# Mutational analysis of a minibinder against HspR

The target is the MerR family transcriptional regulator/heat shock protein HspR from Armatimonadota, possibly a single domain of it: MPHNENEPVYVISVAARLAGLPCWVLRVLDQEGIVVPRRTDSNRRLYSDSDIVTLARVRHLTEERGVNIAGVKVILELEQERVVEQERTESNQQNDLPIPRQD

The starting design is a 91-residue minibinder: DRDRERDRDRREDRRMLEKLNDFLEDKFERIEKIKDLREKERELKKFKRKLKKILKKVKERRRLRRVVELAINAVEFLLEVVRRAIRREAQ

Predicted complex (target, then binder):
Amino acid sequence: MPHNENEPVYVISVAARLAGLPCWVLRVLDQEGIVVPRRTDSNRRLYSDSDIVTLARVRHLTEERGVNIAGVKVILELEQERVVEQERTESNQQNDLPIPRQD
Amino acid sequence: DRDRERDRDRREDRRMLEKLNDFLEDKFERIEKIKDLREKERELKKFKRKLKKILKKVKERRRLRRVVELAINAVEFLLEVVRRAIRREAQ
């Protein structure tokens, strides 16, 4: 059955394997608010496909770029800020530019 | 042969890495369950000291060194969180 990218489906052991990270790293990321999975009624962590993408980004930053955990948090926050800024800039350019109207 | 030597070294590093990650998983999980903030801070400090000793033992093994360095960084980050929480309770 297909699921959307935000549906929490993976237990931590599967998510860790998919992301290429040790389980303890996933636990730390949760505790630090960097990648926070949903919780089952029995308090088990469930990760979504979107979480896996973020975890893979974390693996890249830590393993290939040597970024520490605090740095990962800042970088992910800055990446989100750049996305918002680009969206606002694109909206302002559309409103301010003398571009011919398209039908 | 040198290919066999390289394969043996890689298998040994993988075994050591598995043991290290098992140890880290156990310690981080146990510390996570500590409710008392001052006890949690003490355990994190002790854990950090042990990690620094392990770092000296593995500094020539790049993959192990990086994992221990990441673990030390994680402990430092958790210490900051716990210390902020202790300060909030004091207010």

The target site combines a helical stretch bearing W24, R27, V28, Q31 and E32 with a second patch around T62, E63, I69 and A70. Binder helix 1 lies against target W24 and forms a salt bridge with target R27, while binder helix 3 spans both patches.

Nothing here was measured: all structures and effects on binding are computed predictions. Each step mutates the best design so far, called the reference, and is compared with it.

## Step 1: L24F, N73S and F77I

The predicted change in binding for L24F, N73S and F77I is a large increase. Binder F24 meets target W24 as the leucine did, now ring against ring. Binder S73 keeps the hydrogen bond to the target I69 backbone but leaves N68, and binder I77 holds target E32 and I69 but leaves A70. Helix 3 gains contacts with target V25, E63 and G66, while helix 1 sheds some packing. No mutation can be credited individually, and all three enter the reference.

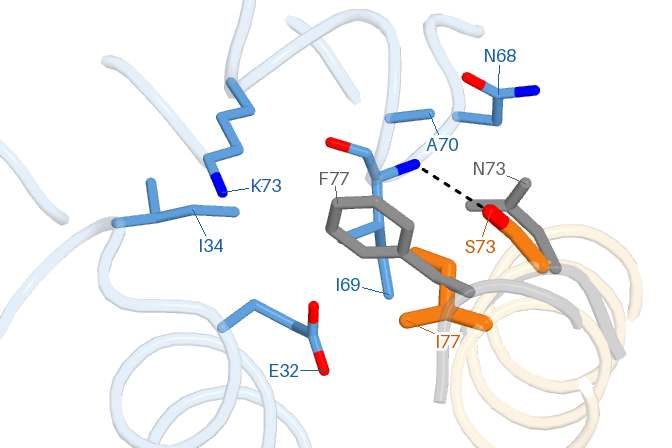
Binder F77I and N73S near target E32, N68, I69 and A70, with old side chains in gray, new ones in orange and target residues in blue. Throughout, dashed lines are the polar contacts of just the one model drawn; a bond that most other predictions lack is treated as absent in the text.

## Step 2: E25Q, F28L and R62A

With E25Q, F28L and R62A, predicted affinity worsens greatly. Binder Q25 still bonds to the target W24 backbone but, being neutral, loses the salt bridge with R27. Binder L28 still touches target W24, whereas A62 gives up the arginine's hydrogen bonds to the target E63 and E64 backbone. These polar losses may explain the decline.

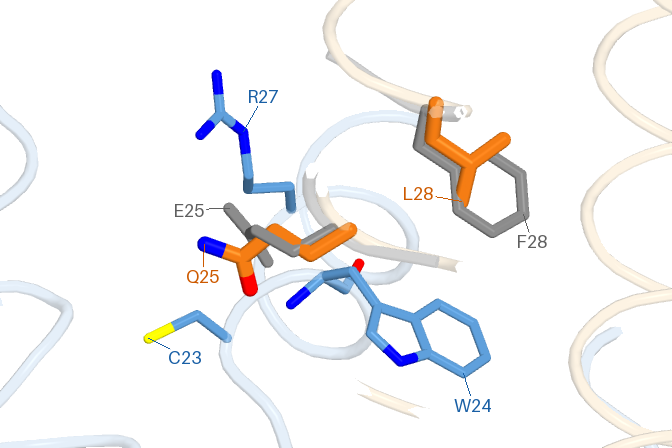
Binder E25Q and F28L beside target C23, W24 and R27.

## Step 3: F28L, R62L and L70I

F28L, R62L and L70I seem to diminish predicted affinity sharply. The complex cannot be modelled reliably, so only the old contacts are known. Binder F28 touches target W24, R62 donates backbone hydrogen bonds that leucine's side chain cannot, and L70 nestles among target W24, V25, T62 and I69. Any of these could be disturbed.

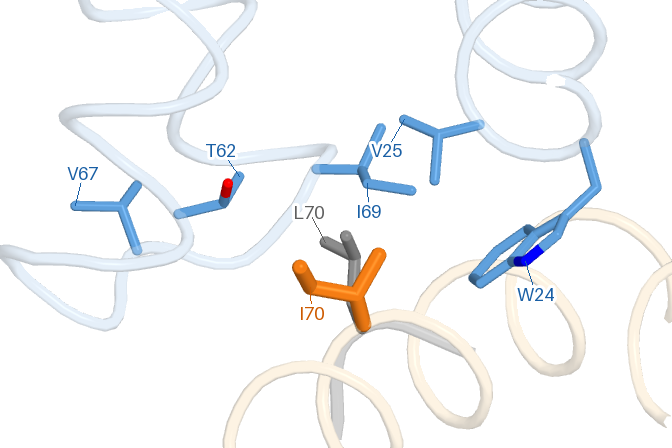
Binder L70I among target W24, V25, T62 and I69.

## Step 4: F28L, R66H and L70N

For F28L, R66H and L70N, the computed change in binding is a large decrease. No dependable binding mode emerges. Histidine may fall short of the target E63 and E64 backbone reached by binder R66, and asparagine brings a polar amide to the largely nonpolar surroundings of binder L70. The ring at binder position 28 is also lost again.

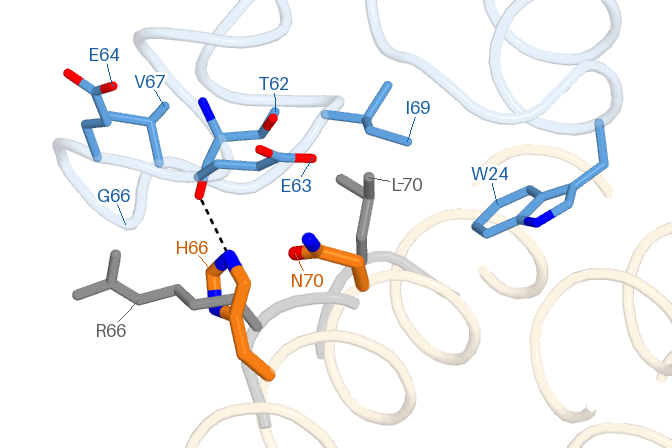
Binder R66H and L70N near target W24, T62, E63 and I69.

## Step 5: R66S, L70V and A74E

After R66S, L70V and A74E, predicted affinity is roughly maintained. Binder S66 bonds to the target T62 backbone in place of E63 and E64, and V70 keeps target W24, T62 and I69 while losing V25. Binder E74 still touches target V28 but approaches the like charge of target E32. Gains and losses may cancel, and the reference is unchanged.

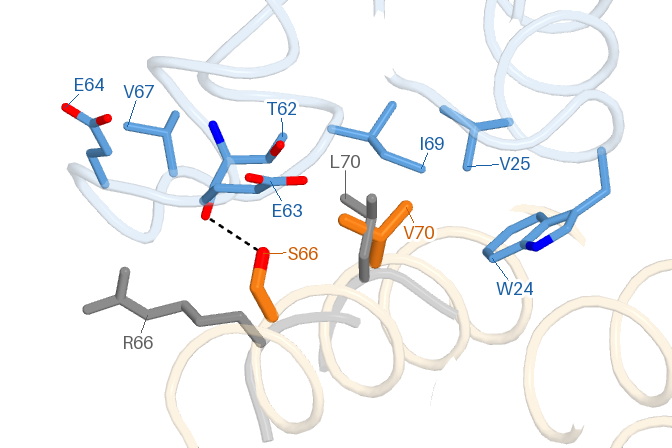
Binder L70V and R66S near target W24, T62, E63 and I69.

## Step 6: E25P

E25P appears to weaken modelled binding severely. The binder's position becomes uncertain. Binder E25 supplies the salt bridge to target R27 and a hydrogen bond to the W24 backbone; proline's side chain offers neither and probably distorts helix 1.

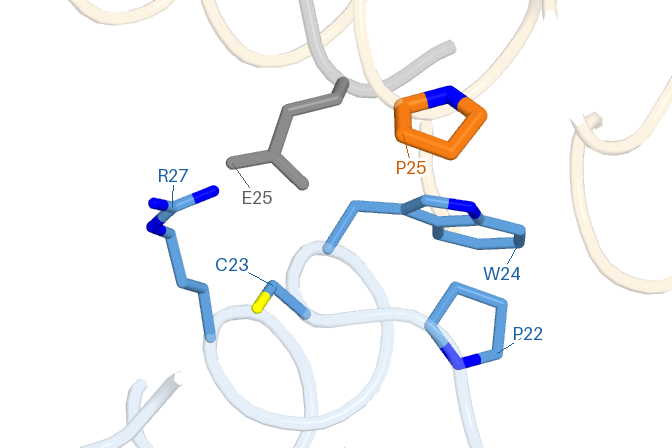
Binder E25P beside target P22, C23, W24 and R27.

## Step 7: A71L, S73N and A74L

The predicted effect of A71L, S73N and A74L is a large drop in binding. No trustworthy complex results. In the reference, binder A71, S73 and A74 lie against target W24, I69 and V28, respectively. Enlarging all three together may hold helix 3 off the surface.

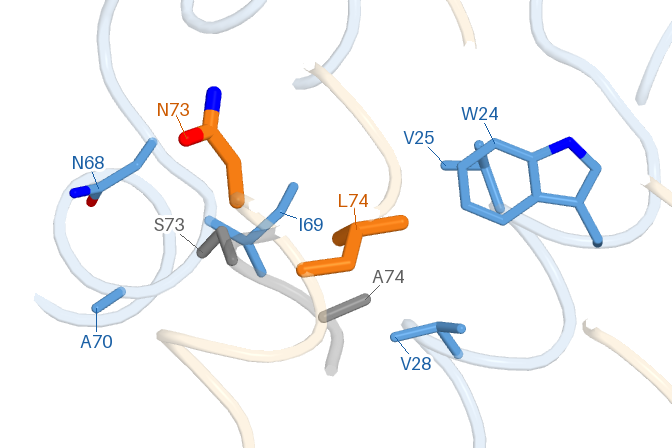
Binder A74L and S73N near target W24, V28, N68 and I69.

## Step 8: R66K, S73N and A74V

With R66K, S73N and A74V, expected affinity is much worse. The model settles on no clear arrangement. Lysine keeps the charge of binder R66 with fewer donors for the target E63 and E64 backbone, while the other mutations add bulk beside target I69 and V28. This step alone cannot separate their effects.

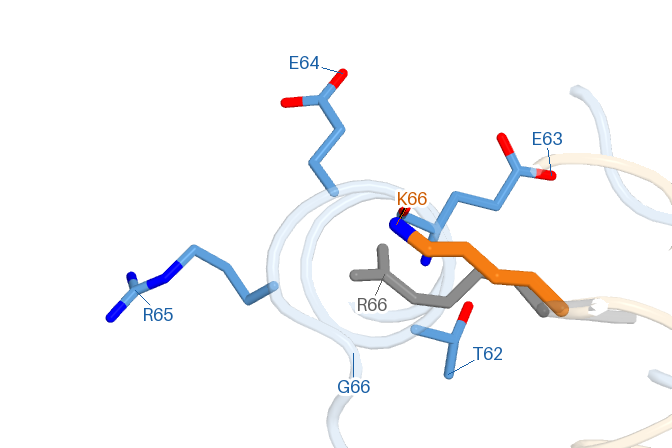
Binder R66K beside target T62, E63, E64 and G66.

## Step 9: R4E, R66K and L70M

R4E, R66K and L70M seem to lower predicted affinity greatly. Binder position 4 makes no lasting target contact before or after. Binder K66 disengages, M70 keeps target W24 and I69 but loses V25 and T62, and binder R62 loses its bond to the target E63 backbone. Helix 1 regains some packing, apparently too little to offset a looser helix 3.

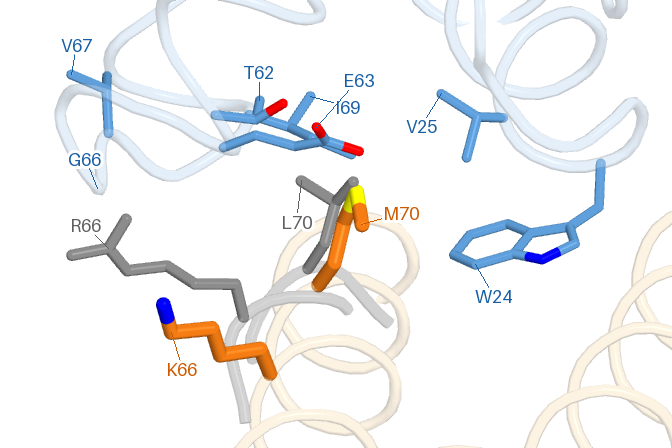
Binder L70M and R66K near target W24, T62, E63 and I69.

## Step 10: F24V, E25S and I77D

The computed change for F24V, E25S and I77D is a steep decrease in binding. The binder cannot be placed with confidence. Valine offers target W24 less surface than binder F24, serine cannot form the salt bridge with target R27, and aspartate puts a negative charge where binder I77 touches target E32 and I69. Each is a plausible liability.

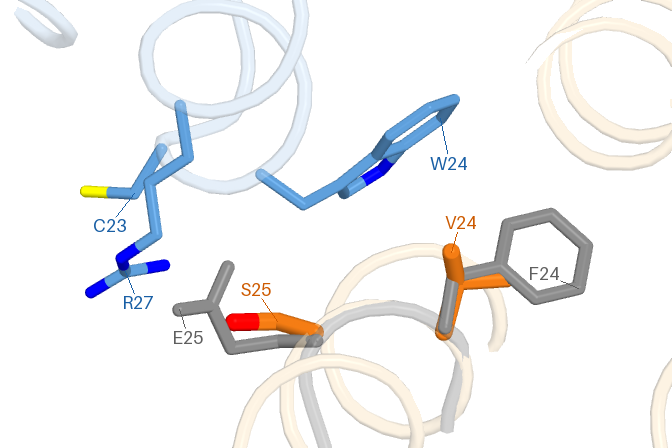
Binder E25S and F24V beside target C23, W24 and R27.

## Step 11: R66N, L70E and L78Q

Following R66N, L70E and L78Q, predicted affinity worsens markedly. The resulting geometry is unreliable. Glutamate at binder position 70 would face target W24 and I69, where burying a charge is likely costly, and asparagine shortens the reach of position 66 toward target E63. Binder L78 only grazes target Q31 and E32, so it has less to lose.

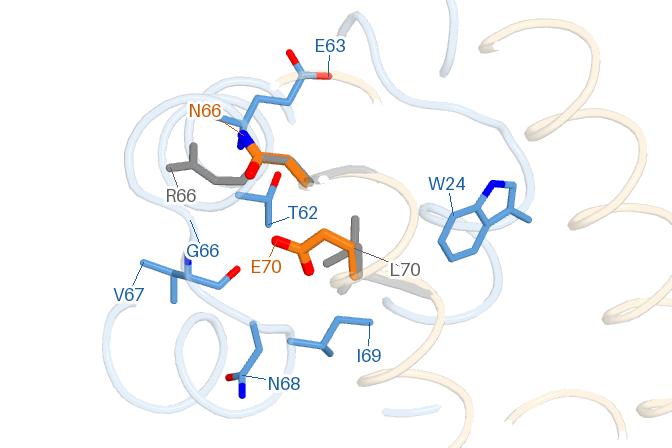
Binder L70E and R66N, with the variant laid onto the earlier design's pose, near target W24, T62, E63 and I69.

## Step 12: S73R

S73R seems to reduce modelled affinity drastically. This mutation alone leaves the complex unresolved. Binder S73 sits close enough to bond to the target I69 backbone, and a long, charged arginine probably does not fit there.

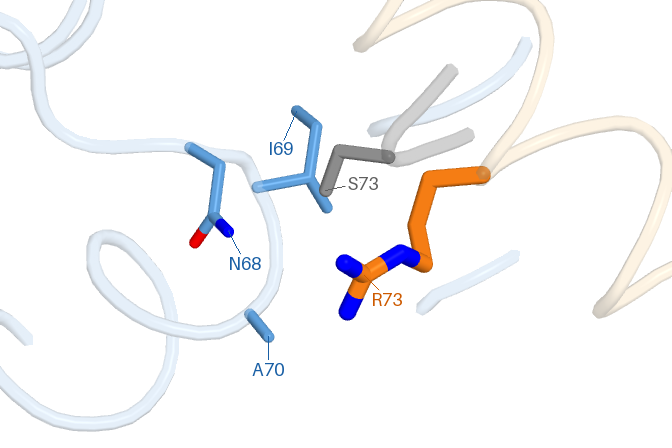
Binder S73R beside target N68, I69 and A70.

## Step 13: F28W, R66H and A74D

For F28W, R66H and A74D, the predicted change in binding is a large decrease. No credible placement is found. Tryptophan may crowd target W24, histidine may miss the target backbone bonded by binder R66, and aspartate sets a charge against target V28. Since glutamate at binder position 74 is tolerated in step 5, charge there is an insufficient explanation.

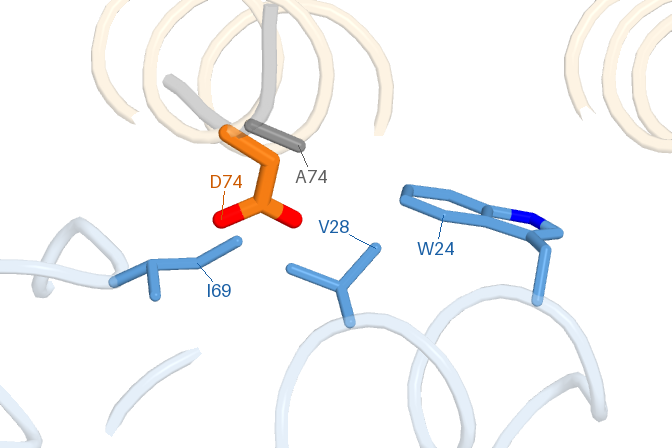
Binder A74D, with the variant laid onto the earlier design's pose, near target W24, V28 and I69.

## Step 14: N21D

With N21D, computed affinity is far worse. Binder D21 nevertheless keeps the asparagine's contact with target P22 and its hydrogen bond to W24. Farther away, binder R62 and R66 lose contacts with target E63 and G66, while helix 1 gains some packing. The local contacts do not explain the result, though partly burying a new charge may be costly.

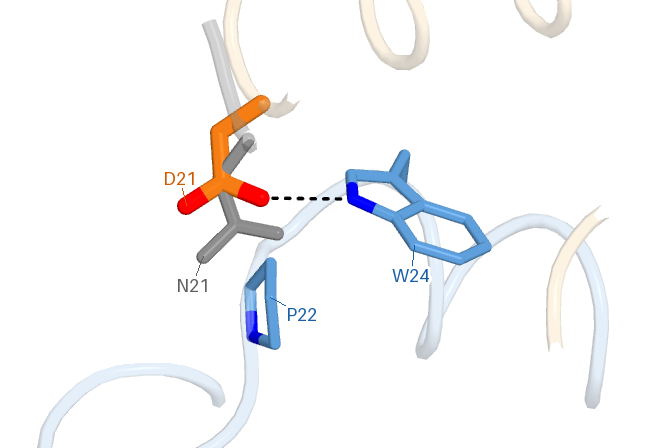
Binder N21D beside target P22 and W24.

## Step 15: N21D, R62K and S73N

N21D, R62K and S73N appear to cut predicted affinity sharply. The model gives no firm complex. N21D is already unfavorable alone, and the other mutations may further disturb the backbone hydrogen bonds from binder R62 to target E63 and E64 and from binder S73 to target I69.

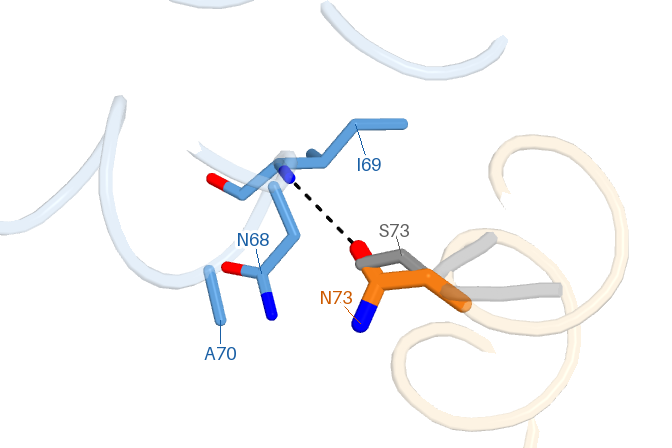
Binder S73N beside target N68, I69 and A70.

## Step 16: E32H

The predicted change in binding for E32H is a clear increase. Binder H32 only brushes target Q31, as the glutamate did, and binder I77 gains contact with target A70. Direct contacts explain little, but removing a negative charge near the target's own E32 may help. The mutation joins the reference.

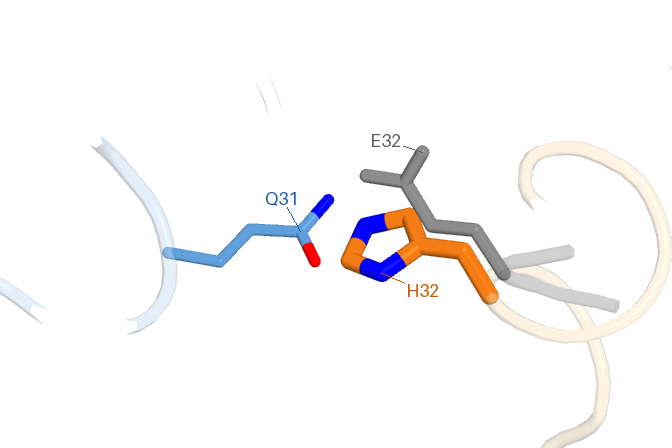
Binder E32H beside target Q31.

## Step 17: E25D, S73H and L78A

After E25D, S73H and L78A, expected affinity is greatly worsened. The binding mode is again uncertain. Aspartate keeps the charge of binder E25 but may be too short to reach target R27, and histidine may crowd target N68 and I69. Alanine removes only the faint contact of binder L78 with target Q31 and E32.

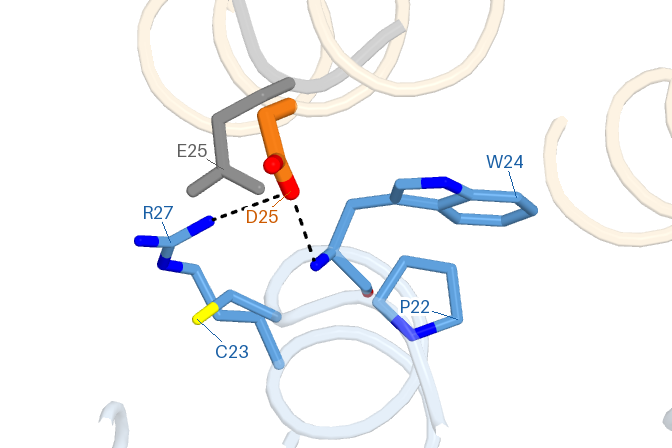
Binder E25D beside target C23, W24 and R27.

## Step 18: R66K, A74V and I77Y

R66K, A74V and I77Y seem to enhance predicted affinity greatly. Binder K66 keeps the bond to the target E63 backbone, V74 extends from target V28 to W24 and I69, and Y77 adds target I34 to E32, I69 and A70. Binder F28 regains target V28 and E29 bonds to target Q31, although binder E25 and L70 each lose some contact with target W24.

Fuller nonpolar packing is a likely cause of the gain. R66K and A74V also occur in step 8, there with binder E32, N73 and I77, so their value evidently depends on context. All three mutations are carried forward.

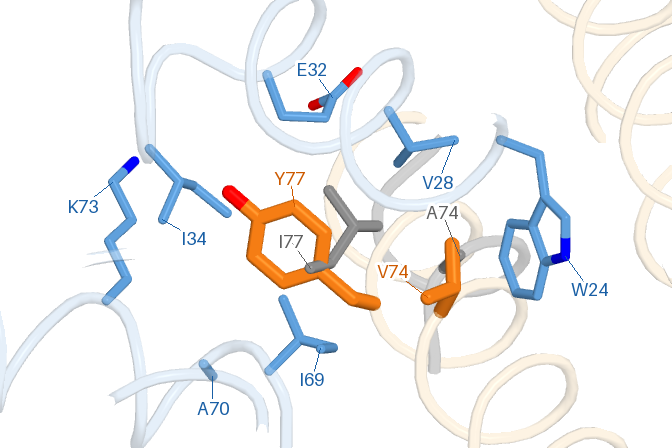
Binder I77Y and A74V against target W24, V28, E32, I34, I69 and A70.

## The final design

The design from step 18 is the best overall: DRDRERDRDRREDRRMLEKLNDFFEDKFERIHKIKDLREKERELKKFKRKLKKILKKVKERRRLRKVVELAISVVEYLLEVVRRAIRREAQ

It differs from the start by L24F, E32H, R66K, N73S, A74V and F77Y. It is predicted to bind far better, with a confidently modelled interface.

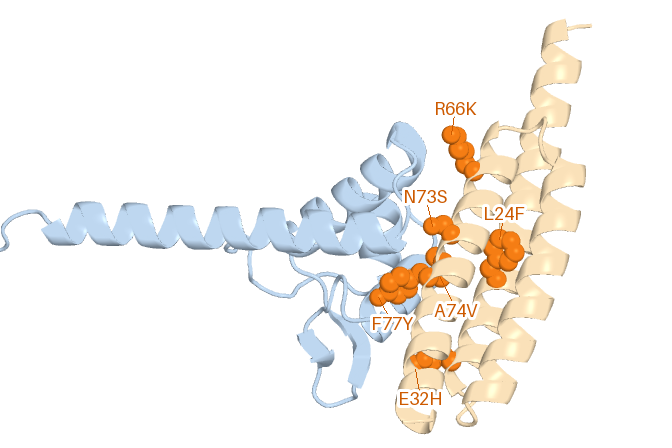
The whole final complex, with the target in pale blue, the binder in pale orange and side chains that differ from the start as orange spheres.

## What the target asks of a binder

The predictions favor nonpolar packing around target W24, V28 and I69, supplied by binder F24, F28, A71 and V74. Binder position 70 appears to suit leucine, or perhaps valine, against target T62, and tyrosine at position 77 reaches from target I69 to I34. Most of these preferences are inferred from combined mutations.

Around this core, the predictions favor neutral asparagine at binder position 21, glutamate at 25 for target R27, and a small serine at 73 for the target I69 backbone. Position 66 accepts several donors to the backbone near target E63, and histidine is preferred to glutamate at 32.

Single mutations argue against aspartate at binder position 21, proline at 25 and arginine at 73. Combined mutations suggest, less firmly, avoiding polar residues at 70, aspartate at 77, a return to asparagine at 73, and replacement of F28 or R62.